A minibinder against a ribonuclease P protein

The starting design was a 64-residue minibinder that laid two helices across the ribonuclease P protein component of an unclassified Desulfotomaculum. All structures and effects on binding were computed, not measured.

Target sequence: MSSCFRIIKKNREFRWVFRVGRSVSNSSLVLYIRRNKDSSEKRFGFSVGKKVGKAVVRNRVKRLLKEICRVNKEVFPCGNDYVIIARKSAALENYHTLLDKLFLLLKKNQGGRAAGKASLGKTSLGKT

Starting design: DEEEEKEKLKDEIFKIYMKAAHDIIYAMDELSKKYSSELVSNALDALLNALMRDFSRAMSIVDQ

Computed backbone of the complex, before any changes:
């Protein structure tokens, strides 16, 4: 598998994603995405605000999101920076629910980015 | 020096921006109780992308 997984830690790197990127959200998460043409890496930042819960809860949610991204890194296209912000409902959700919600955000971003109508397995073009 | 001062100011503005973004996110959570969650999230997308554009402009002004 690719070794292009990295975690964003510096404020300057976070600032960059929020300066140029795009955001999409659902009931549990907000996802910011910024293209990085000079890199084949995937970089991930995580933010869990105080309204999500006490420190123990916030740390748990952040840890779950980190594990989800590490284990499923192949679903995230290379050459992008991703910042994931937890909404309040994320505090009560397990690994599998958060995974599903994050996957849906990737689909939402794809649908909102370009005409995207080549869509999902509509491959009448590729028959062989 | 002046470059270091600009970087510190950009960090402070970023903290303000992130607080505003979180406040918007959590206020919109309350609207999802009364309105379609999908509609609210799409509106949130518009609000956050607009705020990001203003943040980008502020950063550019400081860089000058």
């Amino acid at each position: 598998m690719s070794s292009c997984f990295r975690i964003i830690k510096k404020n300057r790197e976070f600032r960059w994603v929020f300066r140029v990127g795009r955001s999409v959200s659902n009931s549990s998460l907000v996802l910011y995405i910024r293209r990085n043409k000079d890199s084949s890496e995937k970089r991930f930042g995580f933010s869990v605000g105080k309204k999500v819960g006490k420190a123990v809860v916030r740390n748990r949610v952040k840890r779950l999101l980190k594990e989800i991204c590490r284990v499923n890194k192949e679903v995230f296209p290379c050459g992008n920076d991703y910042v994931i912000i937890a909404r309040k409902s994320a505090a009560l959700e397990n690994y599998h629910t958060l995974l599903d919600k994050l996957f849906l955000l990737l689909k939402k971003n794809q649908g909102g980015r370009a005409a995207g109508k080549a869509s999902l397995g509509k491959t009448s073009l590729g028959k062989t | 020096d002046e470059e270091e001062e600009k970087e510190k100011l950009k960090d402070e503005i970023f903290k303000i921006y992130m607080k505003a973004a979180h406040d918007i996110i959590y206020a919109m959570d309350e609207l999802s109780k009364k309105y379609s969650s999908e509609l609210v999230s799409n509106a949130l997308d518009a609000l956050l992308n607009a705020l990001m554009r203003d943040f980008s402009r502020a950063m550019s002004i400081v860089d000058q």

The binder's first helix ran from the target's Arg15 and Phe18 to its Arg87. The second returned along the target strand bearing Ser25 and Ser23 to reach Arg19. Substituted positions are always the binder's, and three-letter names denote target residues unless marked otherwise. Each mutant was compared with the reference, the best design so far.

The first mutant changed lysine 10 to tryptophan and serine 56 to asparagine. The lysine lay against the like-charged Arg15, and the serine hydrogen-bonded to the Arg19 backbone. Predicted binding was reduced. Both replacements kept those partners, and the asparagine also reached the Phe18 backbone, but binder Phe55 and Met59 lost their packing nearby, a plausible cost.

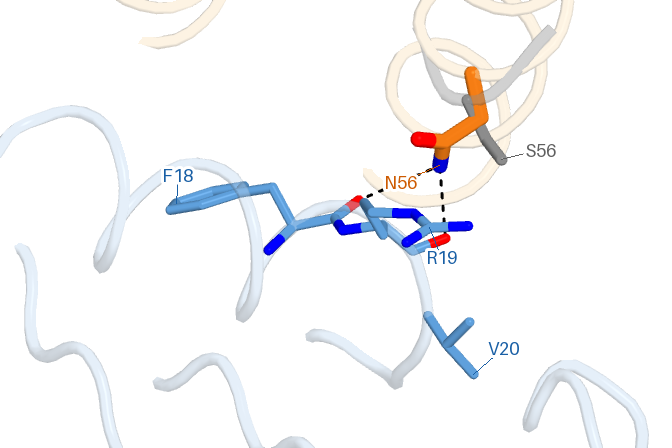
Serine 56 to asparagine beside Phe18, Arg19 and Val20, with the old side chain gray, the new one orange and target residues blue. The close-ups each come from a single predicted structure, whose polar contacts are dashed; the text follows the consensus of the predictions, so the two can differ.

Aspartate 29 to leucine and leucine 48 to valine altered residues that formed a salt bridge with Arg87 and rested on Val30, respectively. This mutant ranked far lower. It could not be placed reliably on the target, so no contacts were available to explain why.

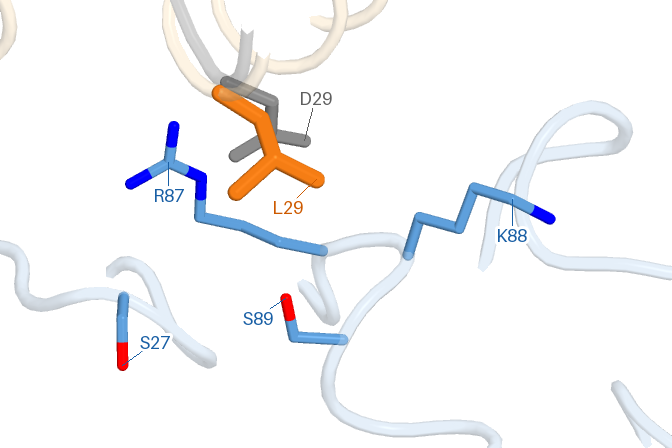
Aspartate 29 to leucine, with Ser27, Arg87 and Lys88.

Next came phenylalanine 14 to leucine and serine 32 to glutamate. The ring lay against the target's Phe14, Arg15 and Phe18, while the serine grazed Arg87. Predicted binding was improved, and the mutant became the reference. The leucine kept the ring's partners and added Asn11, the glutamate formed a salt bridge with Arg87, and binder Tyr17 gained a hydrogen bond to Tyr32. Either charge pairing or repacking could have been responsible.

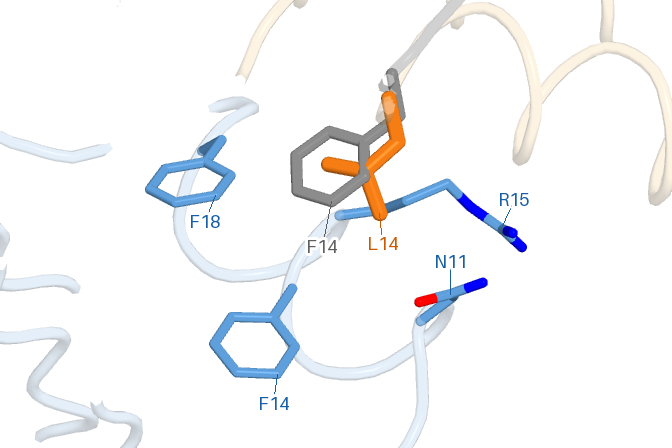
Phenylalanine 14 to leucine among the target's Asn11, Phe14, Arg15 and Phe18.

Glutamate 32 to glutamine neutralized that new partner of Arg87, while serine 56 to tyrosine replaced the residue bonded to the Arg19 backbone. The pair was computed to be unfavorable. Glutamine touched Ser27 but offered Arg87 only a hydrogen bond, and tyrosine lay on Arg19 and Val20 without the backbone bond. Added packing apparently did not repay the polar losses.

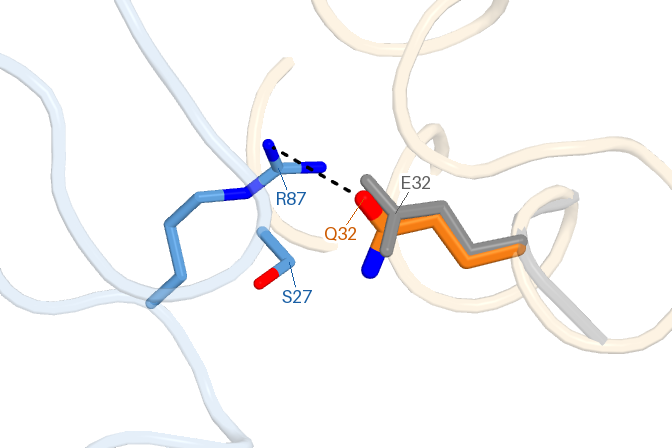
Glutamate 32 to glutamine, with Ser27 and Arg87.

Leucine 44 to glutamate accompanied aspartate 45 to glutamate. The leucine made only glancing contacts, whereas the aspartate engaged Val24, Ser25 and Lys108. The mutant was predicted to bind much more weakly. Glutamate 45 held no steady contact, and glutamate 44 paired with Arg87, which lost its bonds to binder Glu32 and Ser41. Acidic groups seemed to need precise placement.

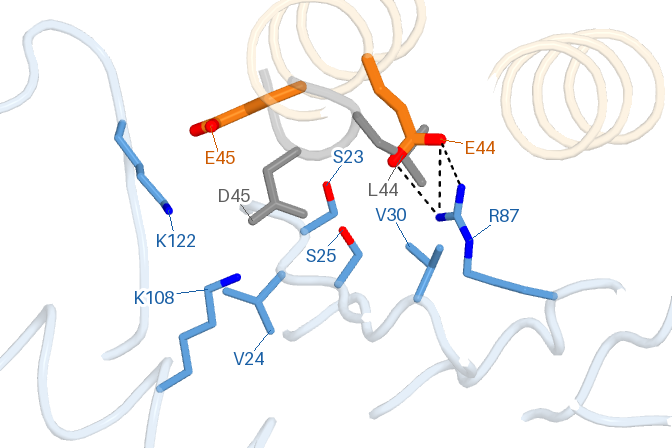
Leucine 44 and aspartate 45, each to glutamate, near Val24, Ser25, Arg87 and Lys108.

Aspartate 29 to asparagine and glutamate 32 to leucine replaced both acids paired with Arg87. Predicted binding was greatly reduced. The asparagine managed a hydrogen bond, the leucine hardly reached the arginine, and binder Ser41 lost its bond to it. This suggested that Arg87 needed a countercharge.

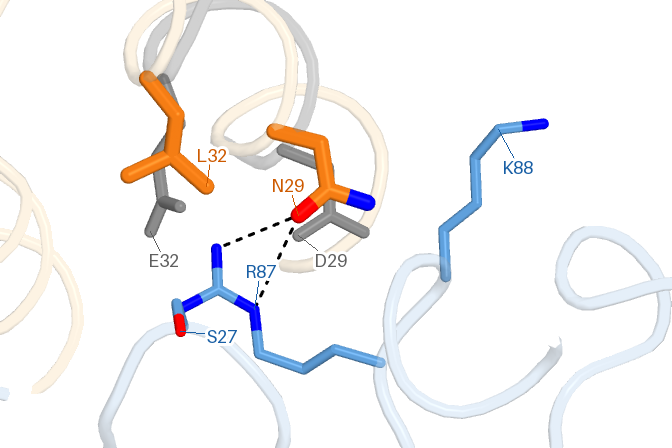
Aspartate 29 to asparagine and glutamate 32 to leucine, with Ser27, Arg87 and Lys88.

Another mutant combined aspartate 11 to leucine with phenylalanine 55 to proline. The acid paired with Arg15, and the ring covered Arg15, Phe18 and Arg19. The combination was predicted to be strongly deleterious. Leucine touched Arg12 instead, and proline retained only Phe18. Beyond the lost salt bridge and packing, proline, which lacks a backbone amide hydrogen, may have disturbed the helix.

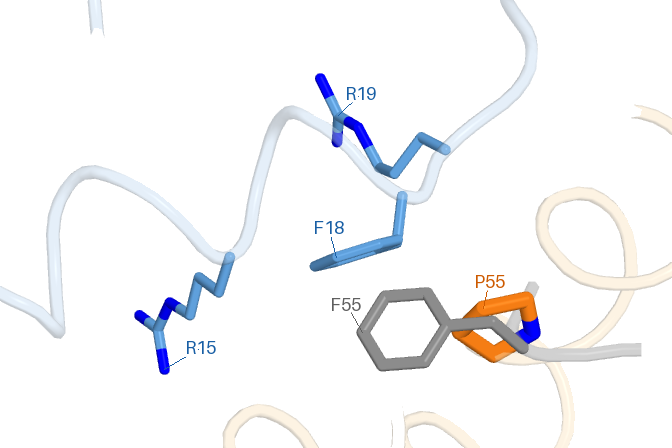
Phenylalanine 55 to proline beside Arg15, Phe18 and Arg19.

Asparagine 42 to tryptophan and serine 60 to tyrosine put rings where small side chains had hydrogen-bonded to Lys108 and Arg19. The mutant ranked lower. Each ring merely brushed its partner, so the bonds were probably surrendered for little in return.

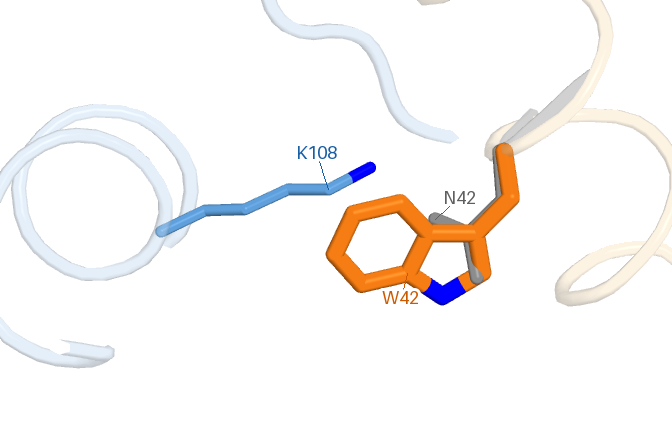
Asparagine 42 to tryptophan, with Lys108.

Lysine 15 to glutamate, at a position without steady contact, came with methionine 52 to phenylalanine, at one nestled among Phe18, Gly21, Arg22 and Tyr32. Predicted binding was essentially unchanged, and the reference stood. The glutamate skimmed Asn11, while the phenylalanine kept Phe18 and Tyr32. Aromatic packing perhaps offset the contacts lost here and at binder Leu14 and Tyr17.

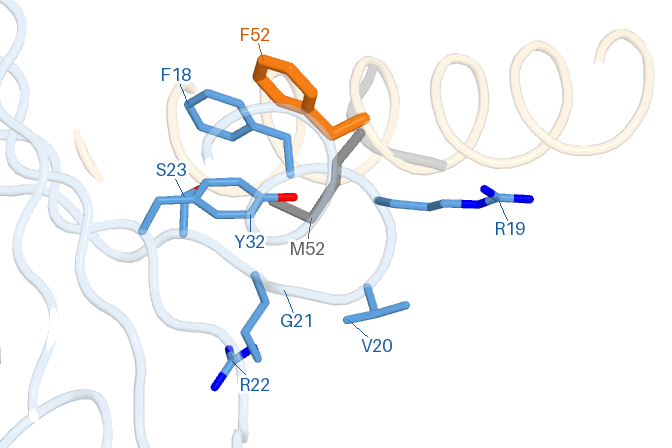
Methionine 52 to phenylalanine near Phe18, Gly21, Arg22 and Tyr32.

Histidine 22 to serine and asparagine 49 to lysine exchanged the hydrogen-bonding partners of Ser47 and Ser23. This mutant was predicted to bind more weakly. Both bonds disappeared, the serine presumably being too short and the lysine unable to mimic an amide, which both donates and accepts.

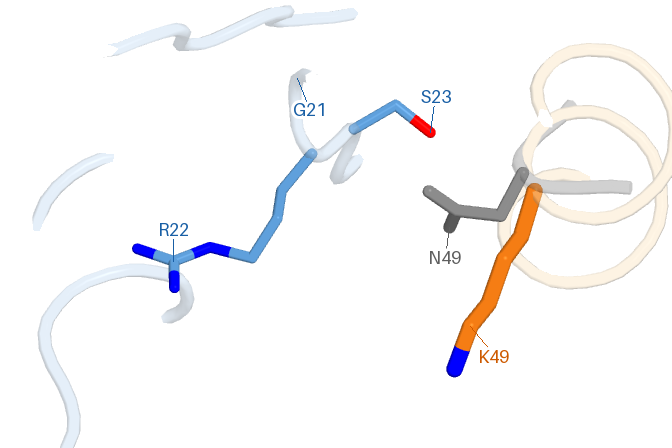
Asparagine 49 to lysine, with Gly21, Arg22 and Ser23.

Histidine 22 to tyrosine revisited the Ser47 contact, together with methionine 59 to isoleucine, which faced Arg19. The pair was computed to be favorable and was carried forward. Tyrosine preserved the hydrogen bond and also rested on Gly49 and Ile85, while isoleucine stayed on Arg19. The larger ring was a likely contributor, though neither substitution was tested alone.

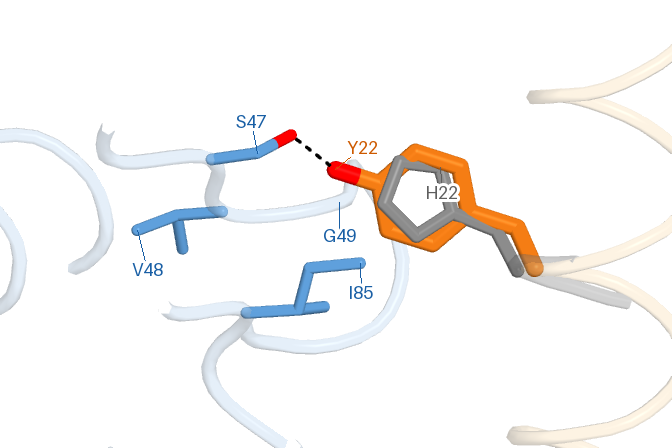
Histidine 22 to tyrosine among Ser47, Val48, Gly49 and Ile85.

Glutamate 32 to proline was paired with serine 37 to asparagine. The glutamate engaged Arg87 and Ser27, and the serine just reached Ser27. The substitutions were predicted to be deleterious. Neither new residue held a steady contact, and the missing salt bridge, possibly with helix distortion, offered an explanation.

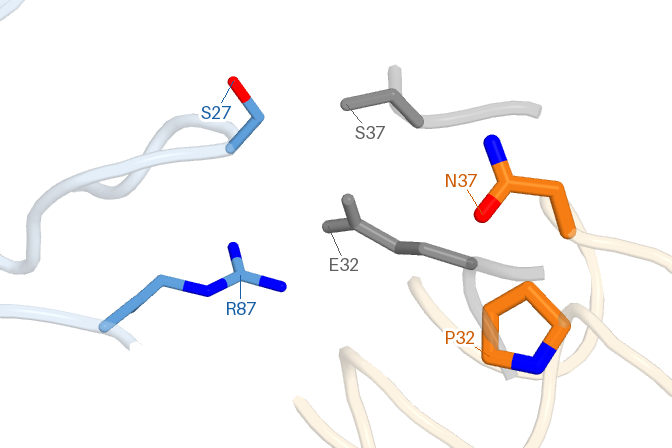
Glutamate 32 to proline and serine 37 to asparagine, with Ser27 and Arg87.

Leucine 44 to valine shortened a residue now resting on Ser25 and Arg87, and methionine 52 to arginine placed a charge against Phe18 and Tyr32. The result ranked lower. Arginine kept both aromatic neighbors and bonded to the Arg19 and Gly21 backbones, but valine lost touch with the target. That gap, or the cost of partly burying a charge, may have outweighed the new bonds.

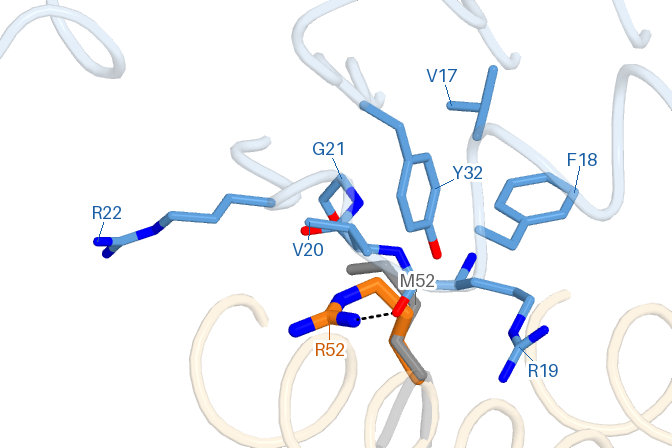
Methionine 52 to arginine near Phe18, Arg19, Gly21 and Tyr32.

Serine 41 to valine and leucine 48 to tyrosine followed. The serine touched Asn26 and bonded to Arg87 and, through its backbone, Ser25; the leucine sat on Val30. These were computed to be highly unfavorable. Valine retained only Asn26. Tyrosine added a bond to Tyr32, but first-helix contacts with Ile85, Gly49 and Ser27 were lost, hinting that its bulk shifted the binder.

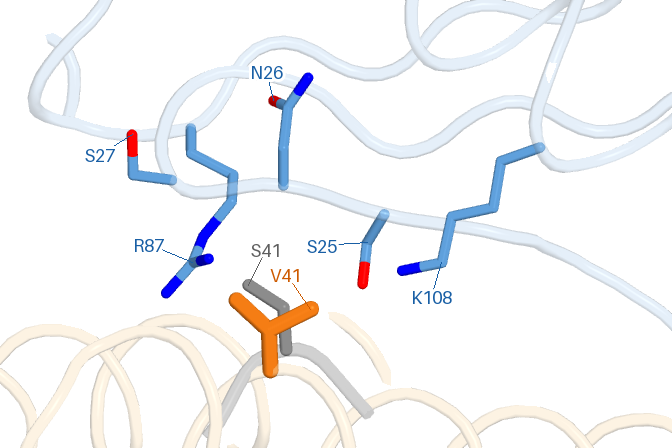
Serine 41 to valine beside Ser25, Asn26 and Arg87.

Serine 41 to asparagine changed the same polar site, along with lysine 10 to arginine, next to Arg15. The mutant was predicted to bind more tightly and became the reference. Asparagine kept the serine's contacts and added packing against Ser25, arginine stayed on Arg15, and binder Glu32 gained a bond to Ser27. A closer polar fit may have helped, but the two effects could not be separated.

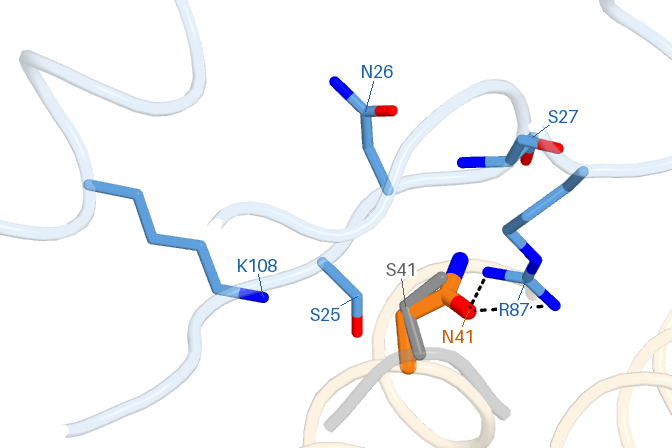
Serine 41 to asparagine beside Ser25, Asn26, Ser27 and Arg87.

Aspartate 29 to glycine removed a side chain engaging Arg87 and Lys88, and asparagine 42 to glutamine lengthened one bonded to Lys108. Predicted binding was reduced. Glycine scarcely met Arg87, glutamine found no steady partner, and binder Glu30 lost a salt bridge to Lys88. The acid at position 29 again appeared to matter.

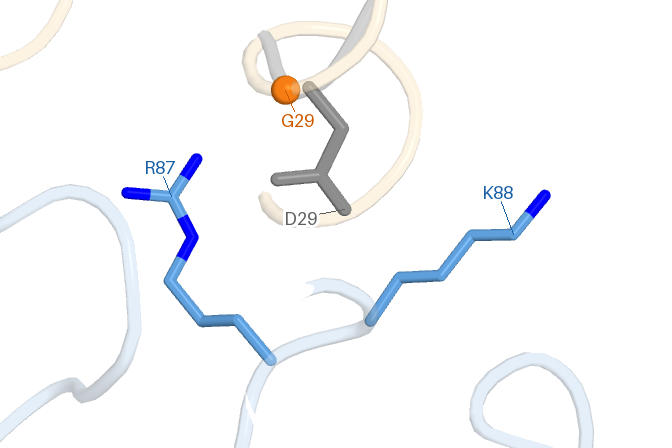
Aspartate 29 to glycine, with Arg87 and Lys88.

Arginine 10 to lysine restored the original neighbor of Arg15, while leucine 48 to lysine altered the contact with Val30. The mutant ranked far lower. Lysine 10 again brought like charges together, and lysine 48 left Val30 to bond with Ser25. Since lysine 10 had served in earlier references, the lost hydrophobic contact was a reasonable, though unproven, suspect.

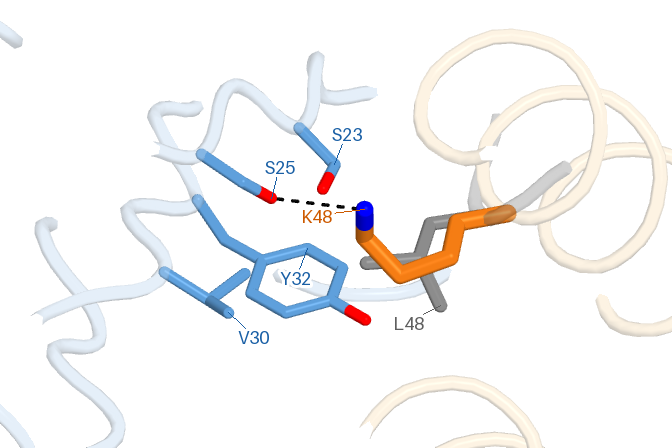
Leucine 48 to lysine near Ser23, Ser25, Val30 and Tyr32.

The best design thus carried binder residues Arg10, Leu14, Tyr22, Glu32, Asn41 and Ile59. It ranked far higher than the start, and its interface was predicted with confidence.

Final design: DEEEEKEKLRDEILKIYMKAAYDIIYAMDELEKKYSSELVNNALDALLNALMRDFSRAISIVDQ

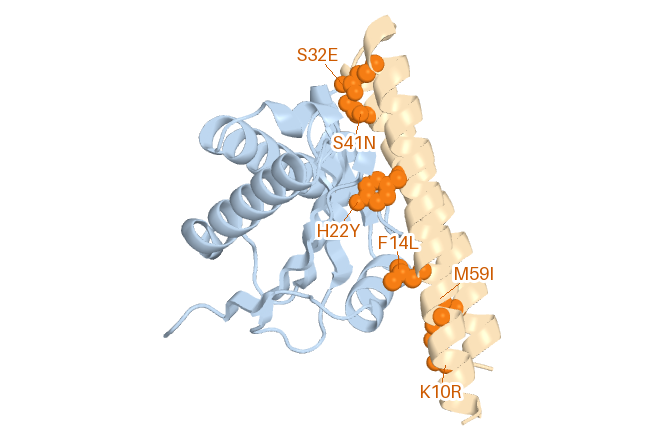
The final complex, with the target pale blue, the binder pale orange and the side chains that differ from the start as orange spheres.

Although substitutions always came in pairs, a pattern emerged. The predictions favored acids at binder positions 29 and 32 for Arg87, and aspartates at 11 for Arg15 and at 45 for Ser25 and Lys108. They favored compact hydrogen-bonding residues at 41, 42, 49, 56 and 60, and tyrosine at 22 against Ser47 and Ile85. Nonpolar side chains suited 14, 52 and 55 around Phe18, as leucine suited 48 on Val30, where every mutant with a replacement ranked far lower. The predictions argued against proline in the helices, neutralizing the partners of Arg87, bulky rings at small polar sites, and charges at 44, 48 or 52.